The binder covers a surface of helices, strands and loops on an HxlR family transcriptional regulator from Bacteroidota, where aromatic and aliphatic side chains lie among many lysines. The structures and binding outcomes here are all computer predictions, not measurements.

Target sequence, possibly a single domain: MQVVEIIMKEIKKRSGCPVSSSLDLFGDKWSLLIVRDLMYYKKCTYGDFLKSDEKIATNILAARLSTLEDAGIIVKLDHPESKVKFLYQLSEKGINLLPVLIEMYIWGEKYFMLSEHHIEFLKEIKKDKQAFIDKLTGKMKKAIVSK

Starting antibody Fv: VH: DVQLQESGPSLVKPSQTLSLTCSVTGDVFFLDQWSWIRKFPGNRLEYMGYVQGSGGTDYNPSLKSRISITRDTSKNQYYLDLNSVTTEDTATYYCANLEDDYWGQGTLVTVSA VL: DIVLTQSPATLSVTPGNSVSLSCRASQSVSIFLHWYQQKSHESPRLLIKYTSRRASGIPSRFRGRGRGTRFRLSINSVETEDFGMYFCQQSLEDPHTFGGGTKLEIK

Modelled complex:
């Protein structure tokens, strides 16, 4: 038990490439969507993640939340004594993924059809990308409950 | 550096739709949430719901069949529609950004025949 | 819905004395409990966010504490401008809910 937990938490790099190391943490279909939802809502329960349009399966969600927590990208905020609901927020490390998501959104605009809401959202980002990033980063950092 | 102002009728007849506008000036962020809260004559506060500038909404389930909160981001205006009002909807209505603690002055709406 | 029960409903105090207001939640809200003040003819004002974090510009005589289902707002050495209504509010679970309020009045 103890040795297995330690080994699983000490994920070894496949190479010295930071892109490769990043993909080891969030290179699946779901991890960056979890991060996206936390940037939009600032805090999410397990049930909130299940409501996303991509419809993540419960076993996949549990595994991805565990991996992101072990990597220090998200934090689990609460263990209420009388319930099983867990609340999640981005850590500062997780907040620093915001520029990555913004660039994915801008890249995707060039090649995919966007809904009206996403077109409007991108328009706001492009007014001043760095100001948008700085403002949202500040708001997320103010919402961090635990230090 | 953000100011909110509620506007709309002060008197609405039962069964009609109560419609209010929240006008926001200052440094408005696209992902901000603009909430409606009402205060009943007995000093009880009720959260009604919000709209984000991006268009997302959240409604108090007790009101969900009657409430609509919409926005016009080009005007920085946020709208409350409450359908089928009764005298029990008489209250002072506030718009607010609860995260940043900005509140309008409130507007009293009386529902009376 | 999470019900917030505030006690007492009314609290009479002589300026200079200290008071404590209670808020009890029907189920745990962790630390997502906030306190608002509303003076006569004014809009609500945030005093305490996340149980114990004073909002900007709030005097240190206001202190919050608690966790889970039991919360308190303390006001040390009440001043004349402190009289009015006090509400707790939870933001853990939708719908966000307010307590019934405590009226702080001059004795």
């Amino acid at each position: 038990m103890q040795v297995v937990e330690i080994i699983m938490k000490e994920i070894k790099k496949r190479s010295g490439c930071p892109v490769s190391s990043s993909l080891d943490l969030f290179g699946d279909k779901w991890s960056l969507l979890i991060v996206r939802d936390l940037m939009y809502y600032k805090k999410c329960t397990y049930g909130d993640f299940l409501k996303s349009d991509e419809k993540i399966a419960t076993n996949i969600l549990a595994a991805r939340l565990s991996t992101l927590e072990d990597a220090g990208i998200i934090v689990k905020l609460d263990h209420p004594e009388s319930k099983v609901k867990f609340l999640y927020q981005l850590s500062e490390k997780g907040i620093n993924l915001l520029p990555v998501l913004i660039e994915m959104y801008i890249w995707g605009e060039k090649y995919f059809m966007l809904s009206e809401h996403h077109i409007e959202f991108l328009k706001e980002i492009k007014k001043d990308k760095q100001a948008f990033i700085d403002k949202l980063t500040g708001k997320m950092k103010k919402a961090i409950v635990s230090k | 550096d953000v100011q909110l102002q509620e506007s709309g009728p002060s008197l609405v007849k039962p069964s009609q739709t109560l419609s209010l506008t929240c006008s926001v000036t200052g440094d408005v962020f696209f992902l901000d949430q603009w909430s409606w809260i009402r205060k009943f004559p007995g000093n009880r506060l009720e959260y009604m719901g919000y709209v984000q500038g991006s268009g997302g909404t959240d409604y108090n389930p007790s009101l969900k069949s009657r409430i609509s909160i919409t926005r016009d981001t080009s005007k920085n205006q946020y709208y409350l529609d409450l359908n089928s009002v009764t005298t029990e909807d008489t209250a002072t209505y506030y718009c607010a950004n609860l995260e940043d603690d900005y509140w309008g002055q409130g507007t009293l709406v009386t529902v009376s025949a | 819905d999470i019900v917030l029960t505030q006690s007492p409903a009314t609290l009479s105090v002589t300026p200079g004395n200290s008071v404590s207001l209670s808020c009890r939640a029907s189920q745990s809200v962790s630390i997502f409990l906030h306190w608002y003040q509303q003076k006569s003819h004014e809009s609500p004002r945030l005093l305490i966010k996340y149980t114990s974090r004073r909002a900007s510009g709030i005097p240190s005589r206001f202190r919050g504490r608690g966790r889970g289902t039991r919360f308190r707002l303390s006001i040390n050495s009440v001043e004349t401008e402190d009289f009015g209504m006090y509400f707790c509010q939870q933001s853990l679970e939708d719908p966000h809910t307010f307590g019934g309020g405590t009226k702080l009045e001059i004795k």

Residues are numbered sequentially along each chain, not by an antibody convention. Each mutant is compared with the baseline, the best design up to that point.

Is heavy-chain L31K, in CDR-H1, something I'd regret ordering?

Result: Probably; predicted binding gets far worse. The leucine nestles against target Y40, F121, F132 and L136, whereas the mutant has no reliable docked arrangement. Burying a charge among these largely nonpolar side chains is the likely cost.

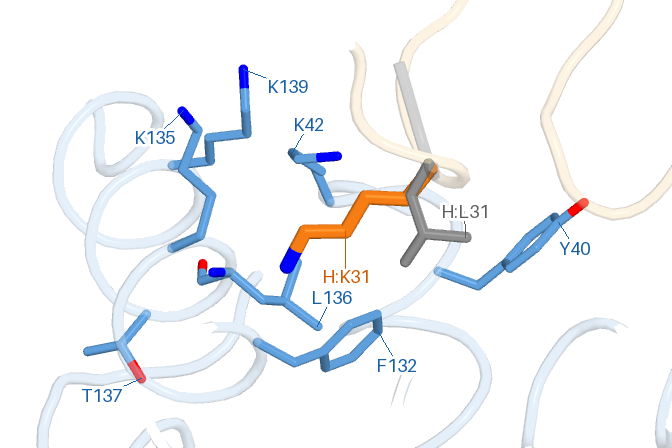
Heavy-chain L31K near target Y40, F132 and L136, with the old side chain gray, the new one orange and target residues blue. Throughout, dashed lines are the polar contacts of just the one model drawn; the text counts only contacts that most of the models share.

Could you tell me whether heavy-chain Q52L, in CDR-H2, is expected to keep, gain or lose binding?

Result: It is likely to lose a great deal. The glutamine only grazes target Y40, yet with leucine the complex cannot be placed with confidence. So faint a contact does not explain the loss, though the polar amide may matter.

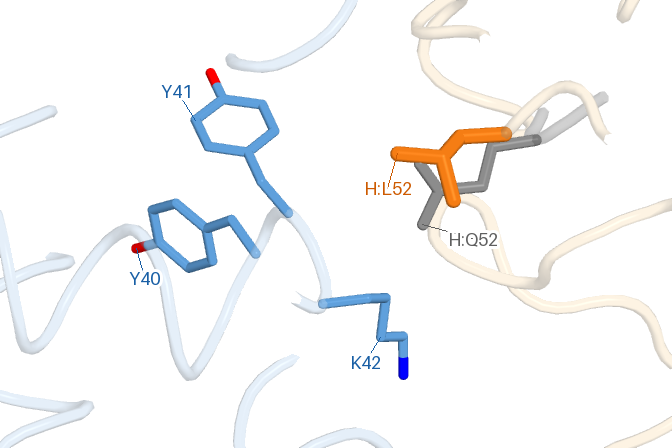
Heavy-chain Q52L beside target Y40, Y41 and K42.

Do heavy-chain F29P in CDR-H1 and light-chain F32I in CDR-L1 together damage binding?

Result: They do; predicted binding suffers severely. Heavy-chain F29 lies against target F132, K135, L136 and K139, and light-chain F32 against target K43, L77, L87 and V145. Without these rings, no dependable binding mode emerges. Either replacement could be responsible.

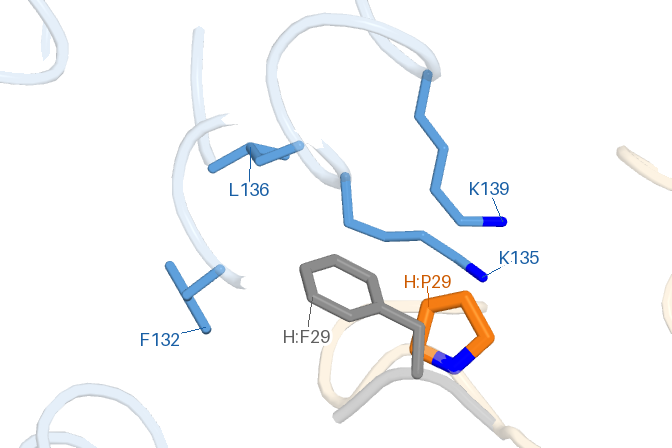
Heavy-chain F29P with target F132, K135, L136 and K139.

Is the heavy-chain Q33Y mutant, altered in CDR-H1, predicted to bind more strongly?

Result: Yes, it appears to. The glutamine has no lasting contact with the target, while the tyrosine hydrogen-bonds to the backbone of target Y40, probably thanks to its longer reach. Q33Y joins the baseline.

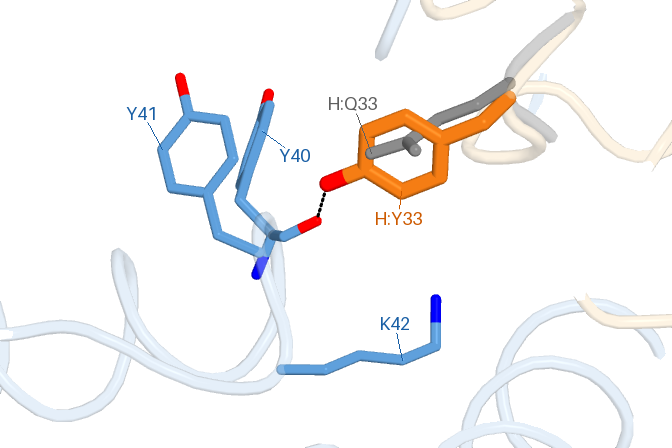
Heavy-chain Q33Y near target Y40, Y41 and K42.

Would heavy-chain D100F in CDR-H3, with light-chain Q27D in CDR-L1, be a gain or a loss?

Result: A large predicted loss. Heavy-chain D100 forms a salt bridge with target K139, while light-chain Q27 has no regular partner. The mutant's placement is uncertain. Removing the salt bridge is a plausible cause, but the replacements are not tested separately.

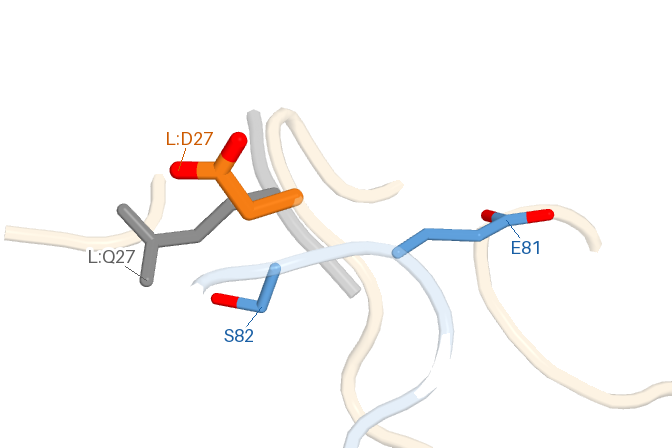
Light-chain Q27D near target E81 and S82.

Would I regret ordering light-chain F32S, in CDR-L1?

Result: Probably; computed binding gets worse. Where the ring covers target K43, L77, L87 and V145, serine merely brushes L87. The backbone hydrogen bond from light-chain S91 to target K43 also disappears. Serine seems too small and polar for this patch.

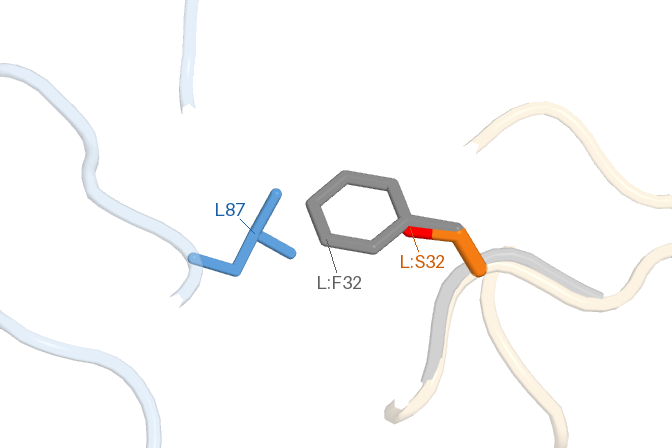
Light-chain F32S beside target L87.

Should we expect heavy-chain S54F in CDR-H2, with light-chain S30F in CDR-L1, to keep, gain or lose binding?

Result: They are likely to gain binding. Heavy-chain S54 hardly reaches target H117, but phenylalanine settles against target Y40, H117, H118 and F121, and its backbone hydrogen-bonds to H117. Light-chain position 30 goes from skimming target D78 and P80 to resting on L77 and H79.

Elsewhere, heavy-chain D27 gains a backbone hydrogen bond with target K135, and heavy-chain Y33 loses its bond to target Y40. Both new rings plausibly bury more surface, though their contributions cannot be separated. Both enter the baseline.

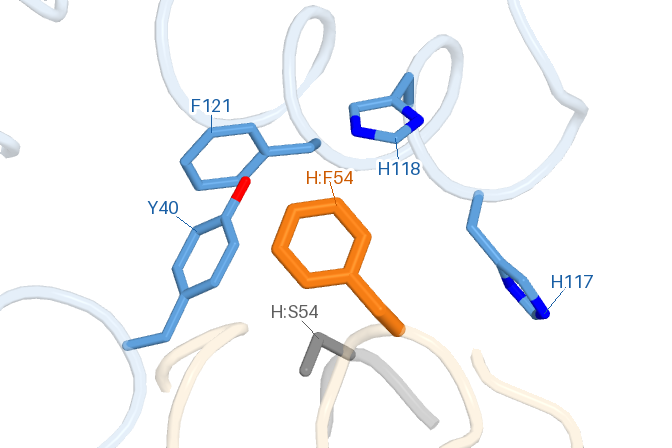
Heavy-chain S54F with target Y40, H117, H118 and F121.

Does heavy-chain F29V, in CDR-H1, damage binding?

Result: It does; modelled binding suffers badly. Valine keeps none of the ring's contacts with target F132, K135, L136 and K139, and heavy-chain D27 loses its backbone bond with K135. Being hydrophobic is apparently not enough here: the side chain also needs reach.

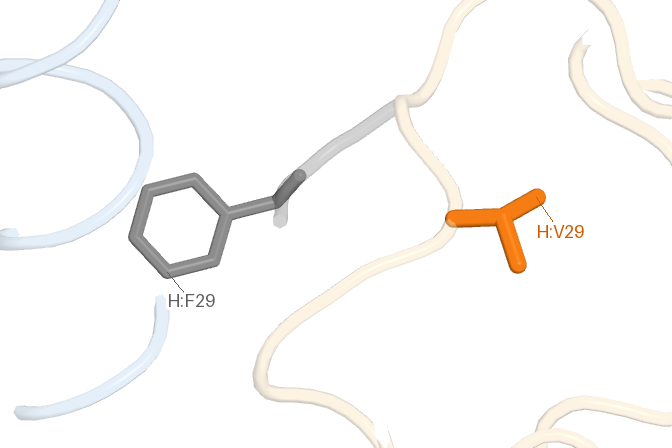
Heavy-chain F29V, with no target residue close enough to be drawn.

Is the light-chain I31L mutant, altered in CDR-L1, predicted to bind more strongly?

Result: No, it appears comparable. Both side chains lean on target V145, suggesting that this contact tolerates either branching pattern. The baseline keeps isoleucine.

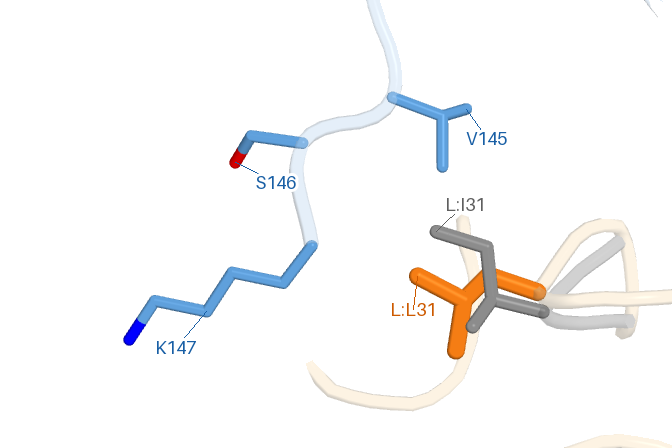
Light-chain I31L near target V145, S146 and K147.

Would heavy-chain L31G in CDR-H1, with light-chain F32W in CDR-L1, be a gain or a loss?

Result: A large loss is predicted. Glycine gives up the leucine's contacts with target Y40, F121 and L136. Tryptophan keeps target L77 and L87 but loses K43 and V145.

The surroundings shift too. Heavy-chain F54 leaves target H117 and H118 and reaches F132, and heavy-chain D27 loses its backbone bond. Heavy-chain Y33 regains its bond to target Y40, and light-chain F30 reaches target L87. The gap left by leucine is a likely culprit, though tryptophan may contribute.

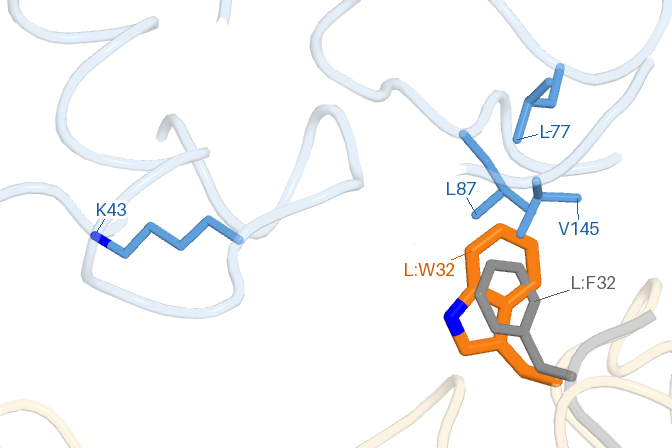
Light-chain F32W with target K43, L77, L87 and V145.

Is heavy-chain G55R with G56I, both in CDR-H2, something I'd regret ordering?

Result: No, the pair improves predicted binding. Heavy-chain G55 scarcely meets target H117, whereas arginine lies against target Y41, a natural pairing of a flat cation with an aromatic ring. Heavy-chain position 56 makes no persistent contact before or after, and heavy-chain F54 loses its backbone bond to target H117. The new packing may help, as may a stiffer loop, so neither replacement earns sole credit. Both join the baseline.

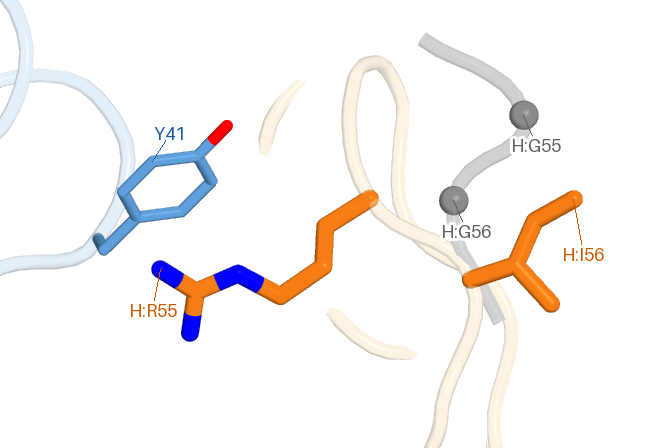
Heavy-chain G55R and G56I beside target Y41.

Could you tell me whether light-chain D94R, in CDR-L3, is expected to keep, gain or lose binding?

Result: It is likely to lose binding. The aspartate has no stable partner, and arginine forms a salt bridge with target D48. Heavy-chain Y33, R55 and L31 also pick up target Y40, H117 and M39, respectively.

However, heavy-chain L31 loses target L136, and heavy-chain Q52 loses the hydrogen bond to target Y40's backbone and the packing against Y41 that it has in this baseline. These disruptions seem to outweigh the new contacts.

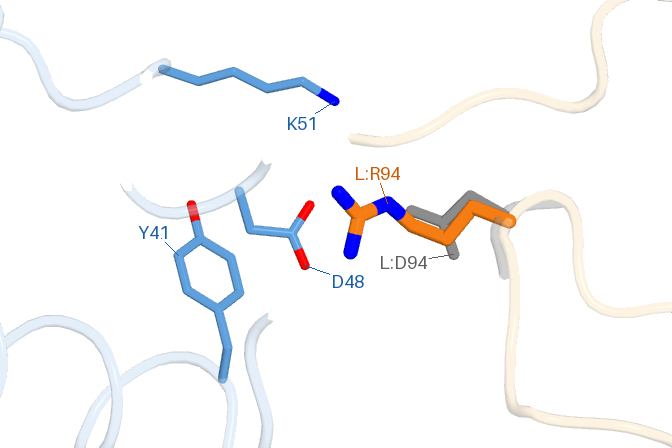
Light-chain D94R near target Y41, D48 and K51.

Do light-chain F30Y in CDR-L1 and R53K in CDR-L2 together damage binding?

Result: They do; predicted binding suffers. The ring moves from target L77 and H79 to D78 and V84. Arginine hydrogen-bonds to the backbone of target K142 and I144, while lysine only glances off target S146. Both replacements look conservative, yet each loses the original contacts, and either could explain the decline.

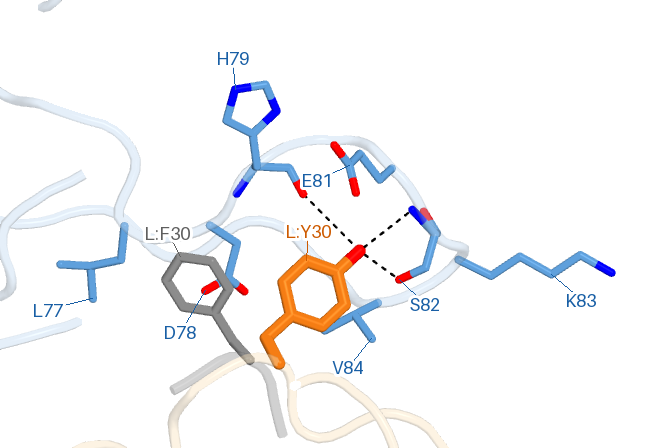
Light-chain F30Y with target L77, D78, H79 and V84.

Is the heavy-chain E99M mutant, altered in CDR-H3, predicted to bind more strongly?

Result: No, it appears to bind more weakly. Glutamate lies along target K42 and forms a salt bridge with it, while methionine makes no sustained contact. Light-chain F30 also slips off target H79. The negative charge is probably what suits this position.

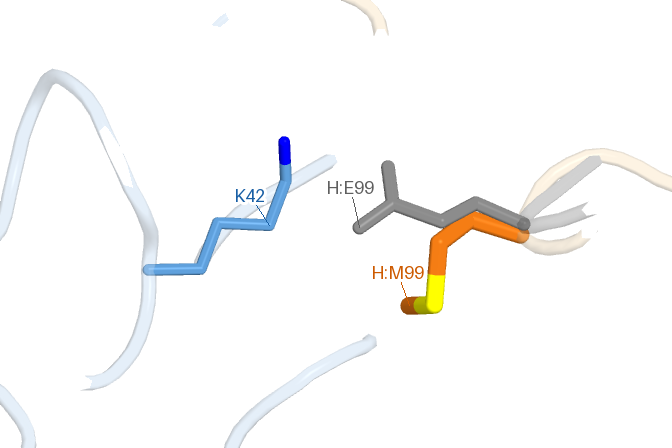
Heavy-chain E99M beside target K42.

Would light-chain F32W in CDR-L1, with light-chain L92N in CDR-L3, be a gain or a loss?

Result: A predicted loss. Tryptophan keeps the phenylalanine's contacts with target K43, L87 and V145 and adds L77. Asparagine trades the leucine's packing on target L87 for faint contact with K43 and L87, and light-chain F30 loses target H79. Lost nonpolar packing may be responsible, but tryptophan is never tested alone.

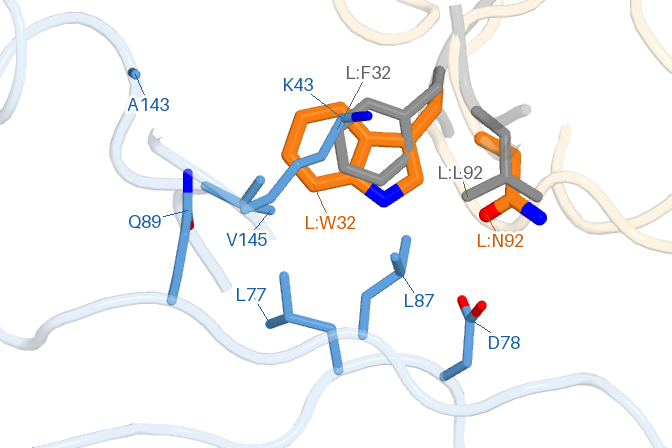
Light-chain F32W and L92N with target K43, L77, L87 and V145.

The best design overall carries heavy-chain Q33Y, S54F, G55R and G56I with light-chain S30F. It is predicted to bind far better than the start, through a confidently modelled interface.

Final sequence: VH: DVQLQESGPSLVKPSQTLSLTCSVTGDVFFLDYWSWIRKFPGNRLEYMGYVQGFRITDYNPSLKSRISITRDTSKNQYYLDLNSVTTEDTATYYCANLEDDYWGQGTLVTVSA VL: DIVLTQSPATLSVTPGNSVSLSCRASQSVFIFLHWYQQKSHESPRLLIKYTSRRASGIPSRFRGRGRGTRFRLSINSVETEDFGMYFCQQSLEDPHTFGGGTKLEIK

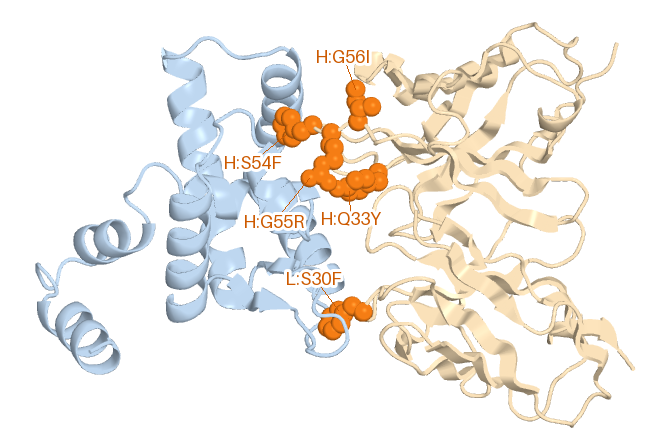
The final complex, with the target pale blue, the binder pale orange and side chains that differ from the start as orange spheres.

Against this target, the predictions favor substantial nonpolar side chains on the helical patch: phenylalanine at heavy-chain 29 against target F132 and L136, and leucine at heavy-chain 31 against target Y40 and F121. On the strands, they favor phenylalanine at light-chain 32 against target L87, while isoleucine or leucine serves at light-chain 31 beside target V145.

Tyrosine is favored at heavy-chain 33. Phenylalanines at heavy-chain 54 and light-chain 30, reaching the target's histidines, are favored as a pair, as are heavy-chain R55 and I56 near target Y41.

The predictions also favor keeping glutamine at heavy-chain 52 and an acid at heavy-chain 99 facing target K42. With less certainty, they support heavy-chain D100 for target K139, light-chain R53 for the target's backbone and light-chain L92 for target L87. They weigh against shrinking the aromatic anchors, burying a charge in the nonpolar patch, or adding a salt bridge at the expense of existing contacts.